# Designing a minibinder against a Roadblock/LC7 domain protein

The target was a Roadblock/LC7 domain-containing protein from an Acidobacteriota bacterium.

Target sequence: MPDFNMVIYEEDLIQLEKSLGGLQEEANARFVFLIDRSGQQLGCVGDTEALDTTSLSALTAGNVAATEGLAQLIGETNFASLFHEGKRDNLHITLINRDAILLVAFDERSSLGLVRLRVAQATETIGSTLAEISRRQKERRAGDNGGASPLPEITDEDIDSLFSD

Starting binder sequence: SRMQENLKILMDILQAYLEYFKAHDLDEIPEHADTFRDLSNLRFDLYMAYRKGEPPSPELLQRLKDEFKKTLAEAEAVVAEYEAAQ

Computed backbone of the complex, before any changes:
Amino acid sequence: MPDFNMVIYEEDLIQLEKSLGGLQEEANARFVFLIDRSGQQLGCVGDTEALDTTSLSALTAGNVAATEGLAQLIGETNFASLFHEGKRDNLHITLINRDAILLVAFDERSSLGLVRLRVAQATETIGSTLAEISRRQKERRAGDNGGASPLPEITDEDIDSLFSD
Amino acid sequence: SRMQENLKILMDILQAYLEYFKAHDLDEIPEHADTFRDLSNLRFDLYMAYRKGEPPSPELLQRLKDEFKKTLAEAEAVVAEYEAAQ
């Protein structure tokens, strides 16, 4: 079963960032982006400062969903990957554990073959991390005796005071 | 740094919101389906600022303010519905 809406902790973000950073370096990629099917951002490394990552995550999740619909129409179980060739930048997109989406952006300093190789090598480690997050989430729910703590109420003034001079 | 400490304060608050949503199955309700993702992505944006040692943008701060107000109203509505069904 896909496991959407996992609660991600800081240690998970750090671990995913390390794995994605290794992939980015070994694939000579411009950037690497990891999301789930709902568009929850799980990791982002590389040259992303000029990118609208919120729109990128939503469009990438929608792209995968549309492509899965296409696979069903032609009788495929799924496509192994999705590749968009641009003039300068290329996007390689693949699914991990059927619920996370890995996007690798690269240009002429890399190649599709190298990217495919490094993605294949990275998928086991990233997949294991995601599976552990899902397992911990299930254990926390099973051990919870009910009753959530009240939500902390935070005001506009509280937020402003944290970042004022 | 103090700015990074304050980013972590907001990240921890958002973490509590995410845990609250999950504990009450609020992320499974169609009317609130996007809220869990939006909270998580705000926390992710704060995490990125924290890792870079950069202050949050004014746009990010405004998104935080808007989302906290929206999320509190949604949580109150769910609790009211649960109590009415008892």

Nothing here rests on binding measurements; every structure and every outcome is a prediction.

## Around the target's Asn5 and Gln40

The first mutant combined Gln15→Ala and Arg37→Lys in the binder and was predicted to be neutral, so the starting design remained the incumbent, the best design so far. On helix 1, Ala15 still touched the target's Tyr9 but could not make the glutamine's hydrogen bond to the Ile8 backbone. On helix 2, Lys37 kept the arginine's contact with the target's Gly39 and lost Ser38. Both lost contacts appeared dispensable.

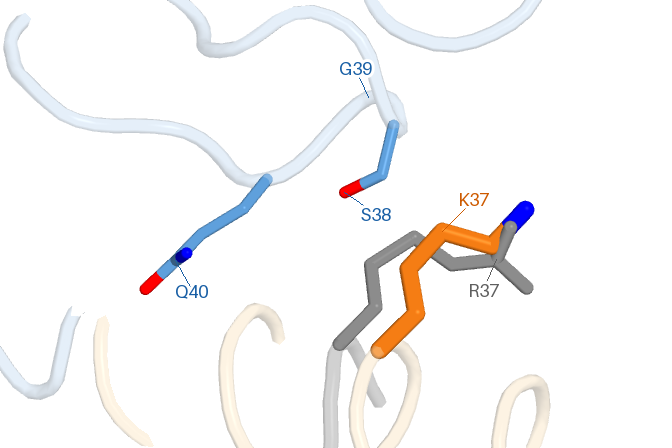
Arg37→Lys beside the target's Ser38, Gly39 and Gln40, with the old side chain gray, the new one orange and target residues blue. Throughout, dashed lines are the polar contacts of just the one model drawn; the text counts only contacts that most of the models share.

Leu7→Phe, Tyr17→Ile and Ser40→Arg together came out far behind the incumbent and were discarded. Phe7 met the target's Phe163, as leucine had. Ile17 stayed against the target's Leu151 and Pro152 but lost the tyrosine's hydrogen bond to the Pro152 backbone. Arg40 kept the serine's bond to the target's Gln40, adding a salt bridge to Asp36 and hydrogen bonds to the Phe4 and Met6 backbones. Losing the aromatic ring or accommodating a long, charged side chain may have been costly, but the mutant did not separate these effects.

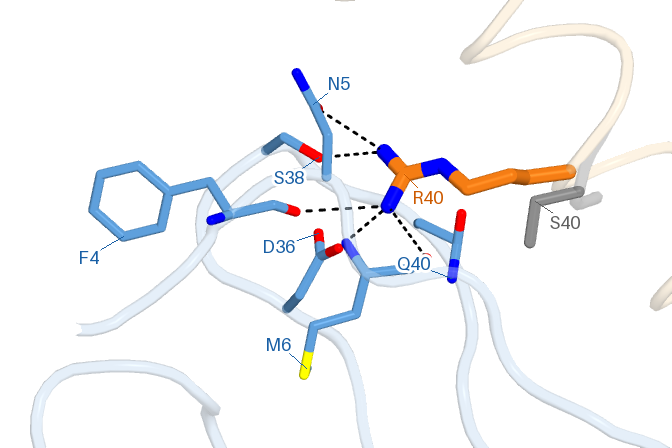
Ser40→Arg among the target's Phe4, Met6, Asp36 and Gln40.

Pairing Leu7→Phe with Asp27→Tyr left the score about level, and neither was kept. Phe7 again lay against the target's Phe163, suggesting that it had not been the main problem in the previous mutant. In the loop after helix 1, Asp27 had hydrogen-bonded to the target's Asn5, which Tyr27 only grazed. That exchange seemed to cost little.

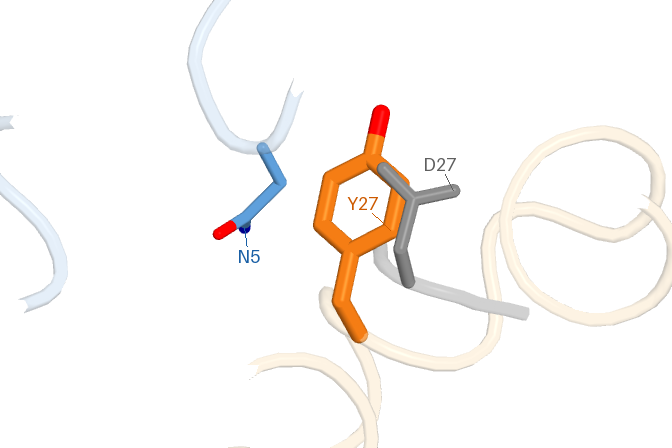
Asp27→Tyr next to the target's Asn5.

## The target's Leu13 patch and the rim near Arg141

The mutant carrying Tyr17→Gln and Tyr47→Arg was inferior by the score and was dropped. Gln17 reproduced the tyrosine's contacts with the target's Leu151 and Pro152, including the hydrogen bond. On helix 2, Tyr47 had covered the target's Leu13 and Ile14 and hydrogen-bonded to Glu17. Arg47 formed salt bridges with Glu10 and Glu17 but left Ile14. A plausible reading was that charge pairing could not replace aromatic rings on nonpolar surfaces, although either mutation could have been responsible.

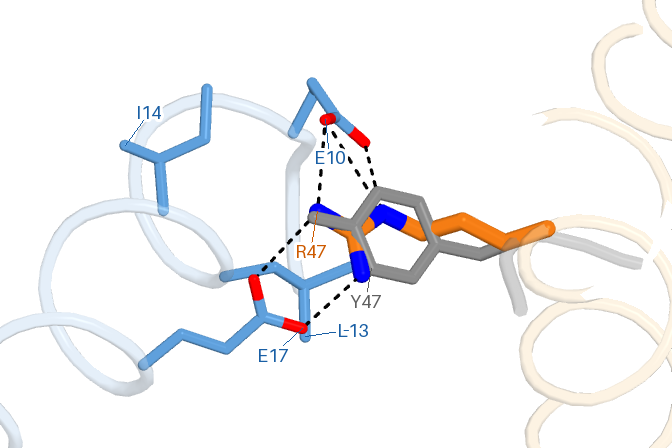
Tyr47→Arg facing the target's Glu10, Leu13, Ile14 and Glu17.

Lys22→Leu with Asp25→Asn was neutral in the prediction, leaving the incumbent in place. At the end of helix 1, Leu22 gave up the lysine's hydrogen bonds to the target's Asn5 and Arg141, resting instead against Val7, Gln137, Arg140 and Arg141. In the following loop, Asn25 reduced a salt bridge with the target's Arg141 to a hydrogen bond. The added nonpolar contact may have offset the polar losses.

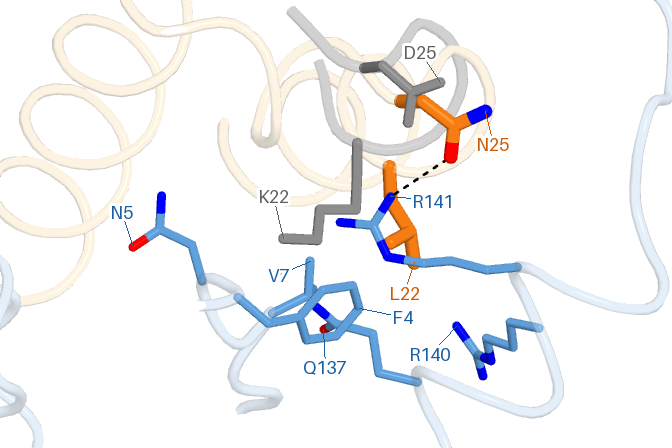
Lys22→Leu and Asp25→Asn near the target's Asn5, Val7, Gln137, Arg140 and Arg141.

Two aromatic exchanges on helix 2, Phe36→Tyr and Tyr47→Trp, came out even with the incumbent and were not adopted. Phe36 had lain along the target's Asn5, Met6 and Val7; Tyr36 traded some of that contact for hydrogen bonds to the Asn5 and Met6 backbones. Trp47 lost the bond to the target's Glu17 but still covered Leu13 and Ile14 and also reached Glu10. The ring at position 47 thus seemed more important than its hydroxyl.

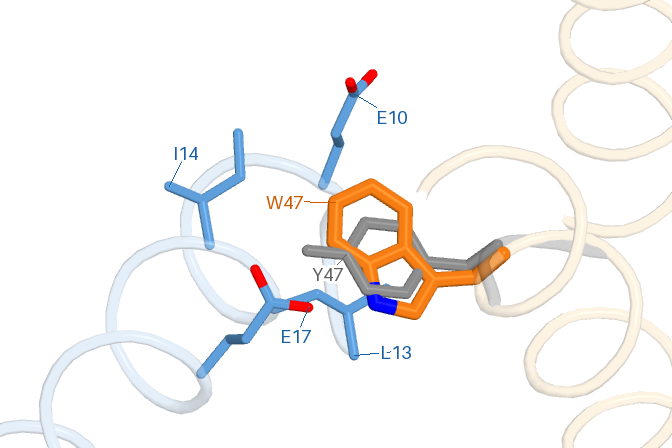
Tyr47→Trp over the target's Glu10, Leu13, Ile14 and Glu17.

Leu18→Phe, Glu19→Phe and Phe68→Tyr were jointly predicted to be deleterious and were rejected. Phe18 made firmer contact with the target's Val7 than leucine had. Phe19 touched the target's Val7, Tyr9 and Arg140, but could make neither the glutamate's hydrogen bond to Tyr9 nor its salt bridge to Arg140. On helix 3, Tyr68 stayed beside the target's Ile154 and gained a bond to its backbone while losing Ile159. Crowding by adjacent rings, or a hydroxyl in a nonpolar site, could have explained the decline.

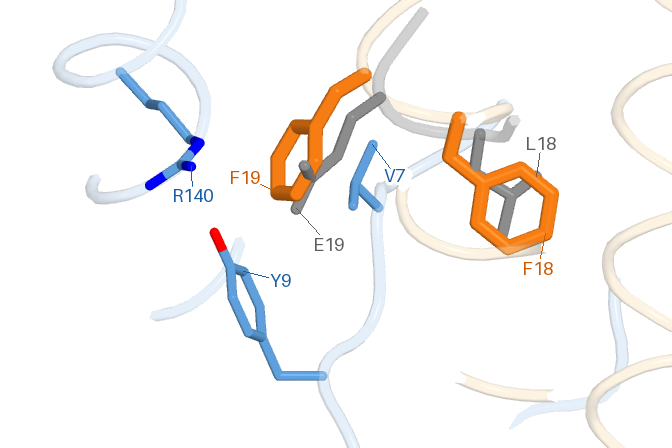
Glu19→Phe and Leu18→Phe beside the target's Val7, Tyr9 and Arg140.

## The target's tail and the face of binder helix 2

Leu10→Phe with Asn41→Asp made no appreciable difference to the score, and the incumbent stood. Phe10 contacted Leu162 and Phe163 in the target's C-terminal tail, as leucine had, but the binder's Asn6 and Leu7 lost touch with Phe163. The ring may simply have redistributed the packing. Asp41 hydrogen-bonded to the target's Gln41 but lost the asparagine's bonds to the Gly39 and Gln41 backbones, consistent with a carboxylate's inability to donate hydrogen bonds.

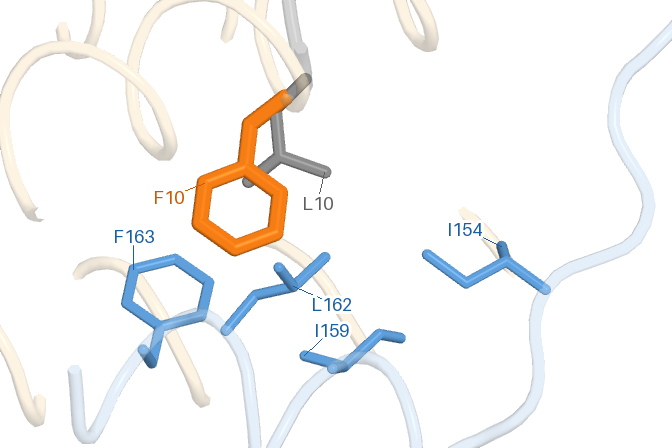
Leu10→Phe near the target's Ile154, Ile159, Leu162 and Phe163.

With Tyr47→Asn and Leu72→Asn, the design came out behind, and both mutations were set aside. The short, polar Asn47 hydrogen-bonded to the target's Glu10 but abandoned Leu13, Ile14 and Glu17, and the binder's Phe44 also lost Leu13. On helix 3, Asn72 kept the leucine's contact with the target's Glu153. Uncovering the hydrophobic patch was the likelier cause, in line with the arginine mutant.

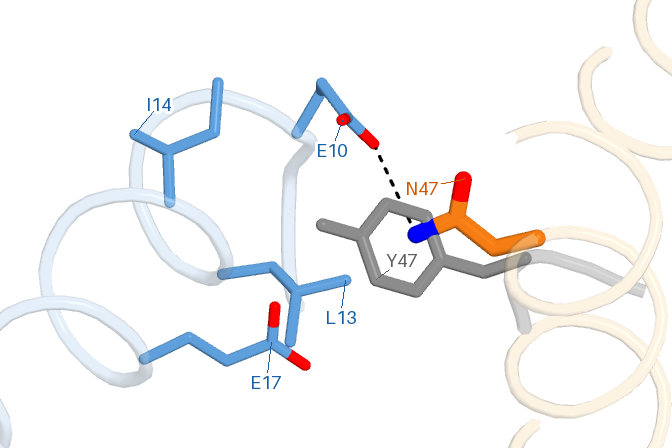
Tyr47→Asn opposite the target's Glu10, Leu13, Ile14 and Glu17.

The combination of Ala16→Arg and Tyr47→Phe was superior by the score and became the incumbent. On helix 1, Arg16 kept the alanine's contact with the target's Pro152 and reached far enough to hydrogen-bond to the Pro150 backbone. Phe47 covered the target's Leu13 and Ile14 without the bond to Glu17. The gain could have come from the new hold on the tail, from a purely nonpolar ring suiting the patch, or from both.

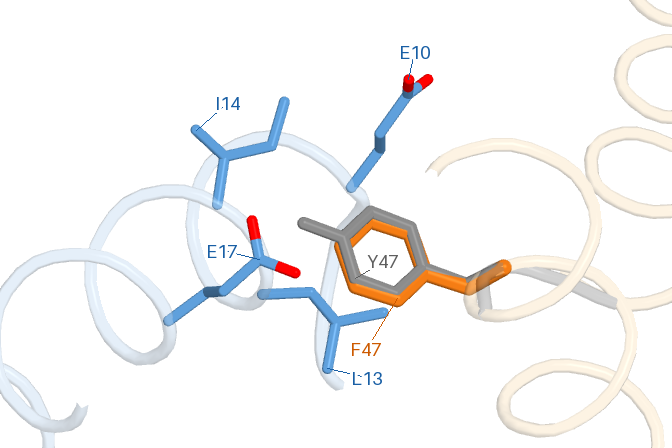
Tyr47→Phe against the target's Leu13 and Ile14, with Glu10 and Glu17 nearby.

## Around the target's Pro152, Gly39 and Tyr9

Adding Ile13→Tyr and Arg37→Lys was predicted to be neutral, and neither went forward. The binder's Ile13, on helix 1, had only brushed the target's Pro152 and Ile154, whereas Tyr13 settled against both. Lys37 again kept the target's Gly39 and lost Ser38. More contact did not by itself mean a better prediction.

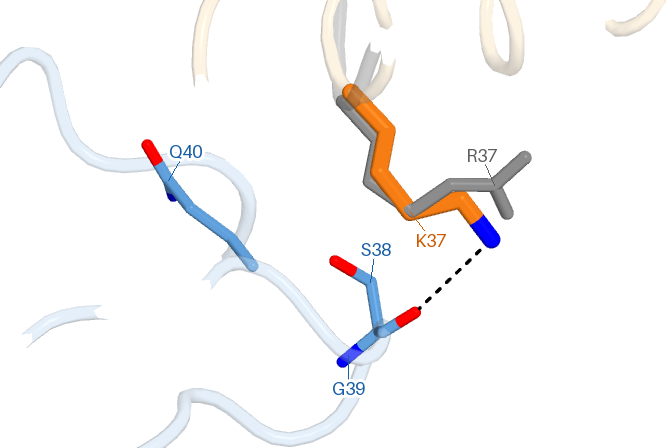
Arg37→Lys alongside the target's Ser38, Gly39 and Gln40.

Ile13→Pro with Asn41→Leu was far inferior by the score and was abandoned. No reliable binding arrangement emerged, so new contacts could not be read. Proline lacks a backbone NH and probably disrupted helix 1, while leucine could not supply the side-chain hydrogen bonds that Asn41 had made to the target's Gly39 and Gln41 backbones. Since aspartate had lost those bonds with little effect, proline was the stronger suspect.

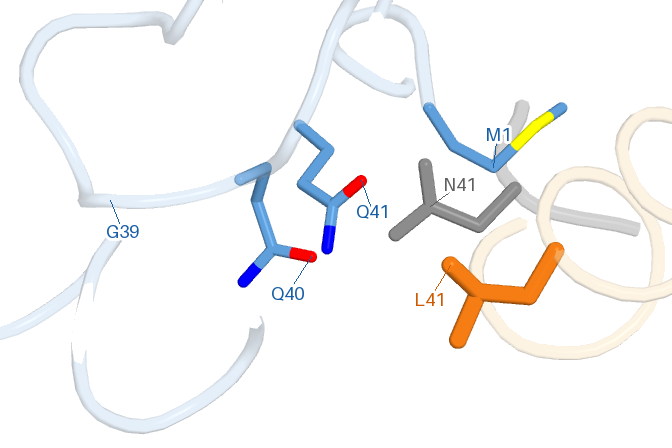
Asn41→Leu and the target's Gly39, Gln40 and Gln41.

The prediction put Asn6→Glu with Glu19→Lys level with the incumbent, which was retained. Glu6 stayed against the target's Leu162 and Phe163, with a backbone hydrogen bond to Phe163 in place of Leu162. Lys19 still touched the target's Tyr9 but lost the hydrogen bond to it and the salt bridge to Arg140. This argued against those losses alone explaining the earlier Phe19 mutant.

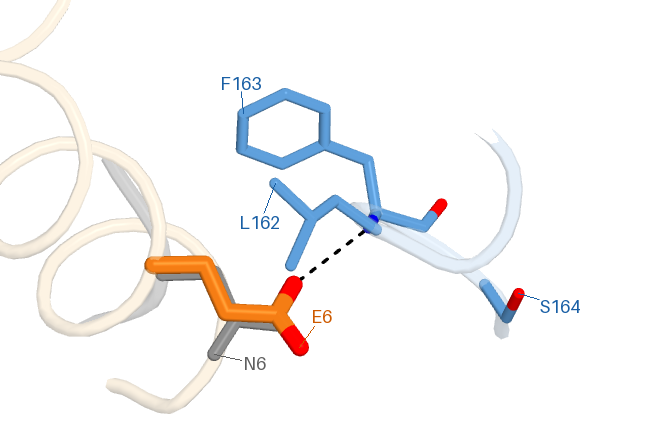
Asn6→Glu beside the target's Leu162, Phe163 and Ser164.

Tyr17→Gln together with Lys22→Ile fell behind in the prediction and was not kept. This time Gln17 held only the target's Leu151, losing Pro152 altogether. Ile22 lay against the target's Val7, Gln137 and Arg141 without the lysine's hydrogen bonds to Asn5 and Arg141. Leucine had been tolerated at position 22, whereas every mutant lacking Tyr17 had declined, so the missing ring was the more probable cause.

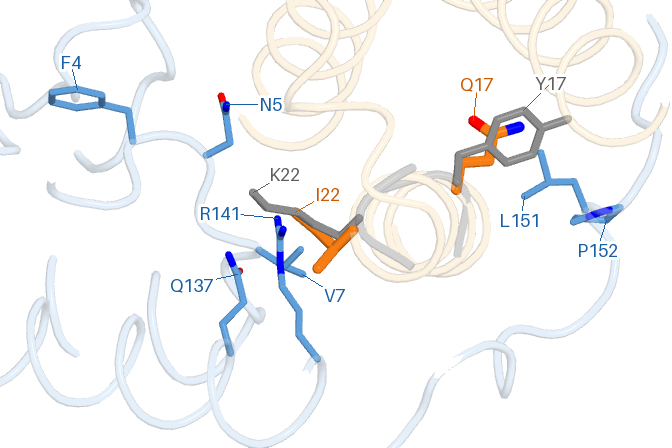
Lys22→Ile and Tyr17→Gln with the target's Asn5, Val7, Gln137, Arg141, Leu151 and Pro152.

## The target's Glu10 and C-terminal end

Asn6→Lys and Tyr50→Lys came out ahead as a pair, giving a new incumbent. Lys6 preserved the asparagine's contacts with the target's Leu162 and Phe163 and added a salt bridge to Asp165. On helix 2, Tyr50 had scarcely reached the target's Glu10, but Lys50 formed a salt bridge with it. Both mutations supplied positive charge to acidic partners without sacrificing established packing, which may have accounted for the gain.

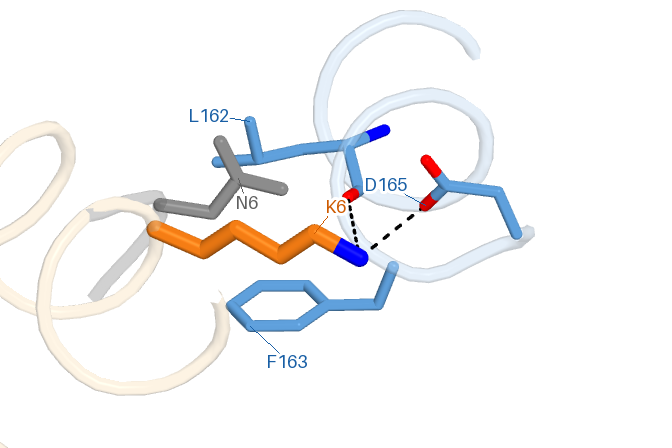
Asn6→Lys near the target's Leu162, Phe163 and Asp165.

Met3→Arg, Asp45→Glu and Glu76→Lys were together predicted to be beneficial, and all were carried forward. Near the start of helix 1, Met3 had rested against the target's Phe163; Arg3 instead hydrogen-bonded to the Leu162, Phe163 and Ser164 backbones and formed a salt bridge with Asp165. The binder's Lys6 shifted to the target's Ser161 and Ser164 backbones. On helix 3, Lys76 removed a like-charge approach to the target's Glu153 and hydrogen-bonded to the Ile154 backbone. Position 45 had no persistent target contact before or after. Better pairing with the acidic tail was a likely explanation, though no mutation was tested alone.

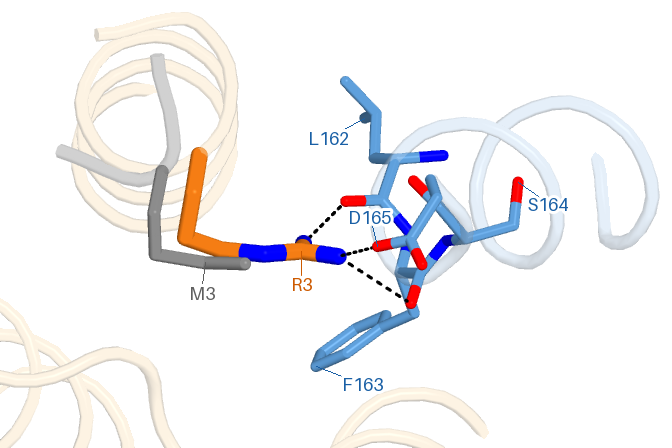
Met3→Arg at the target's Leu162, Phe163, Ser164 and Asp165.

## What the target wants from a binder

That last incumbent was the best design overall, far superior to the start by the score and with a confidently predicted interface. It carried Met3→Arg, Asn6→Lys, Ala16→Arg, Asp45→Glu, Tyr47→Phe, Tyr50→Lys and Glu76→Lys.

Final binder sequence: SRRQEKLKILMDILQRYLEYFKAHDLDEIPEHADTFRDLSNLRFELFMAKRKGEPPSPELLQRLKDEFKKTLAEAKAVVAEYEAAQ

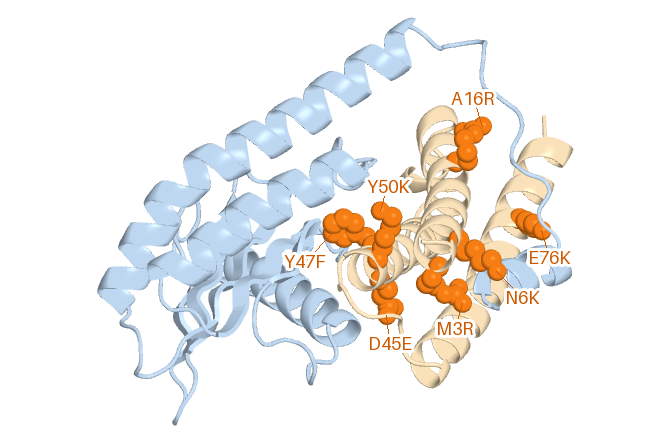
The final complex, with the target pale blue, the binder pale orange and side chains that differ from the start as orange spheres.

The predictions favored aromatic side chains at binder position 47, over the target's Leu13 and Ile14, and at position 17, against Leu151 and Pro152. The binder's Phe44, never varied, covered the target's Leu13 and the stretch from Gln41 to Cys44, while its Leu10 and Phe68 gave nonpolar support to the tail around Phe163.

Around these contacts, the predictions favored long, basic side chains: at binder positions 3, 6, 16 and 76 to reach the tail's backbone and terminal Asp165, and at position 50 to pair with the target's Glu10. Binder positions 15, 27 and 37 appeared permissive.

The predictions disfavored mutants that removed the ring at position 17 or 47, put proline inside helix 1, or combined phenylalanines at 18 and 19 with tyrosine at 68. Arginine at position 40 also remained suspect. Added positive charge accompanied gains where the aromatic contacts were preserved, but did not appear to substitute for them.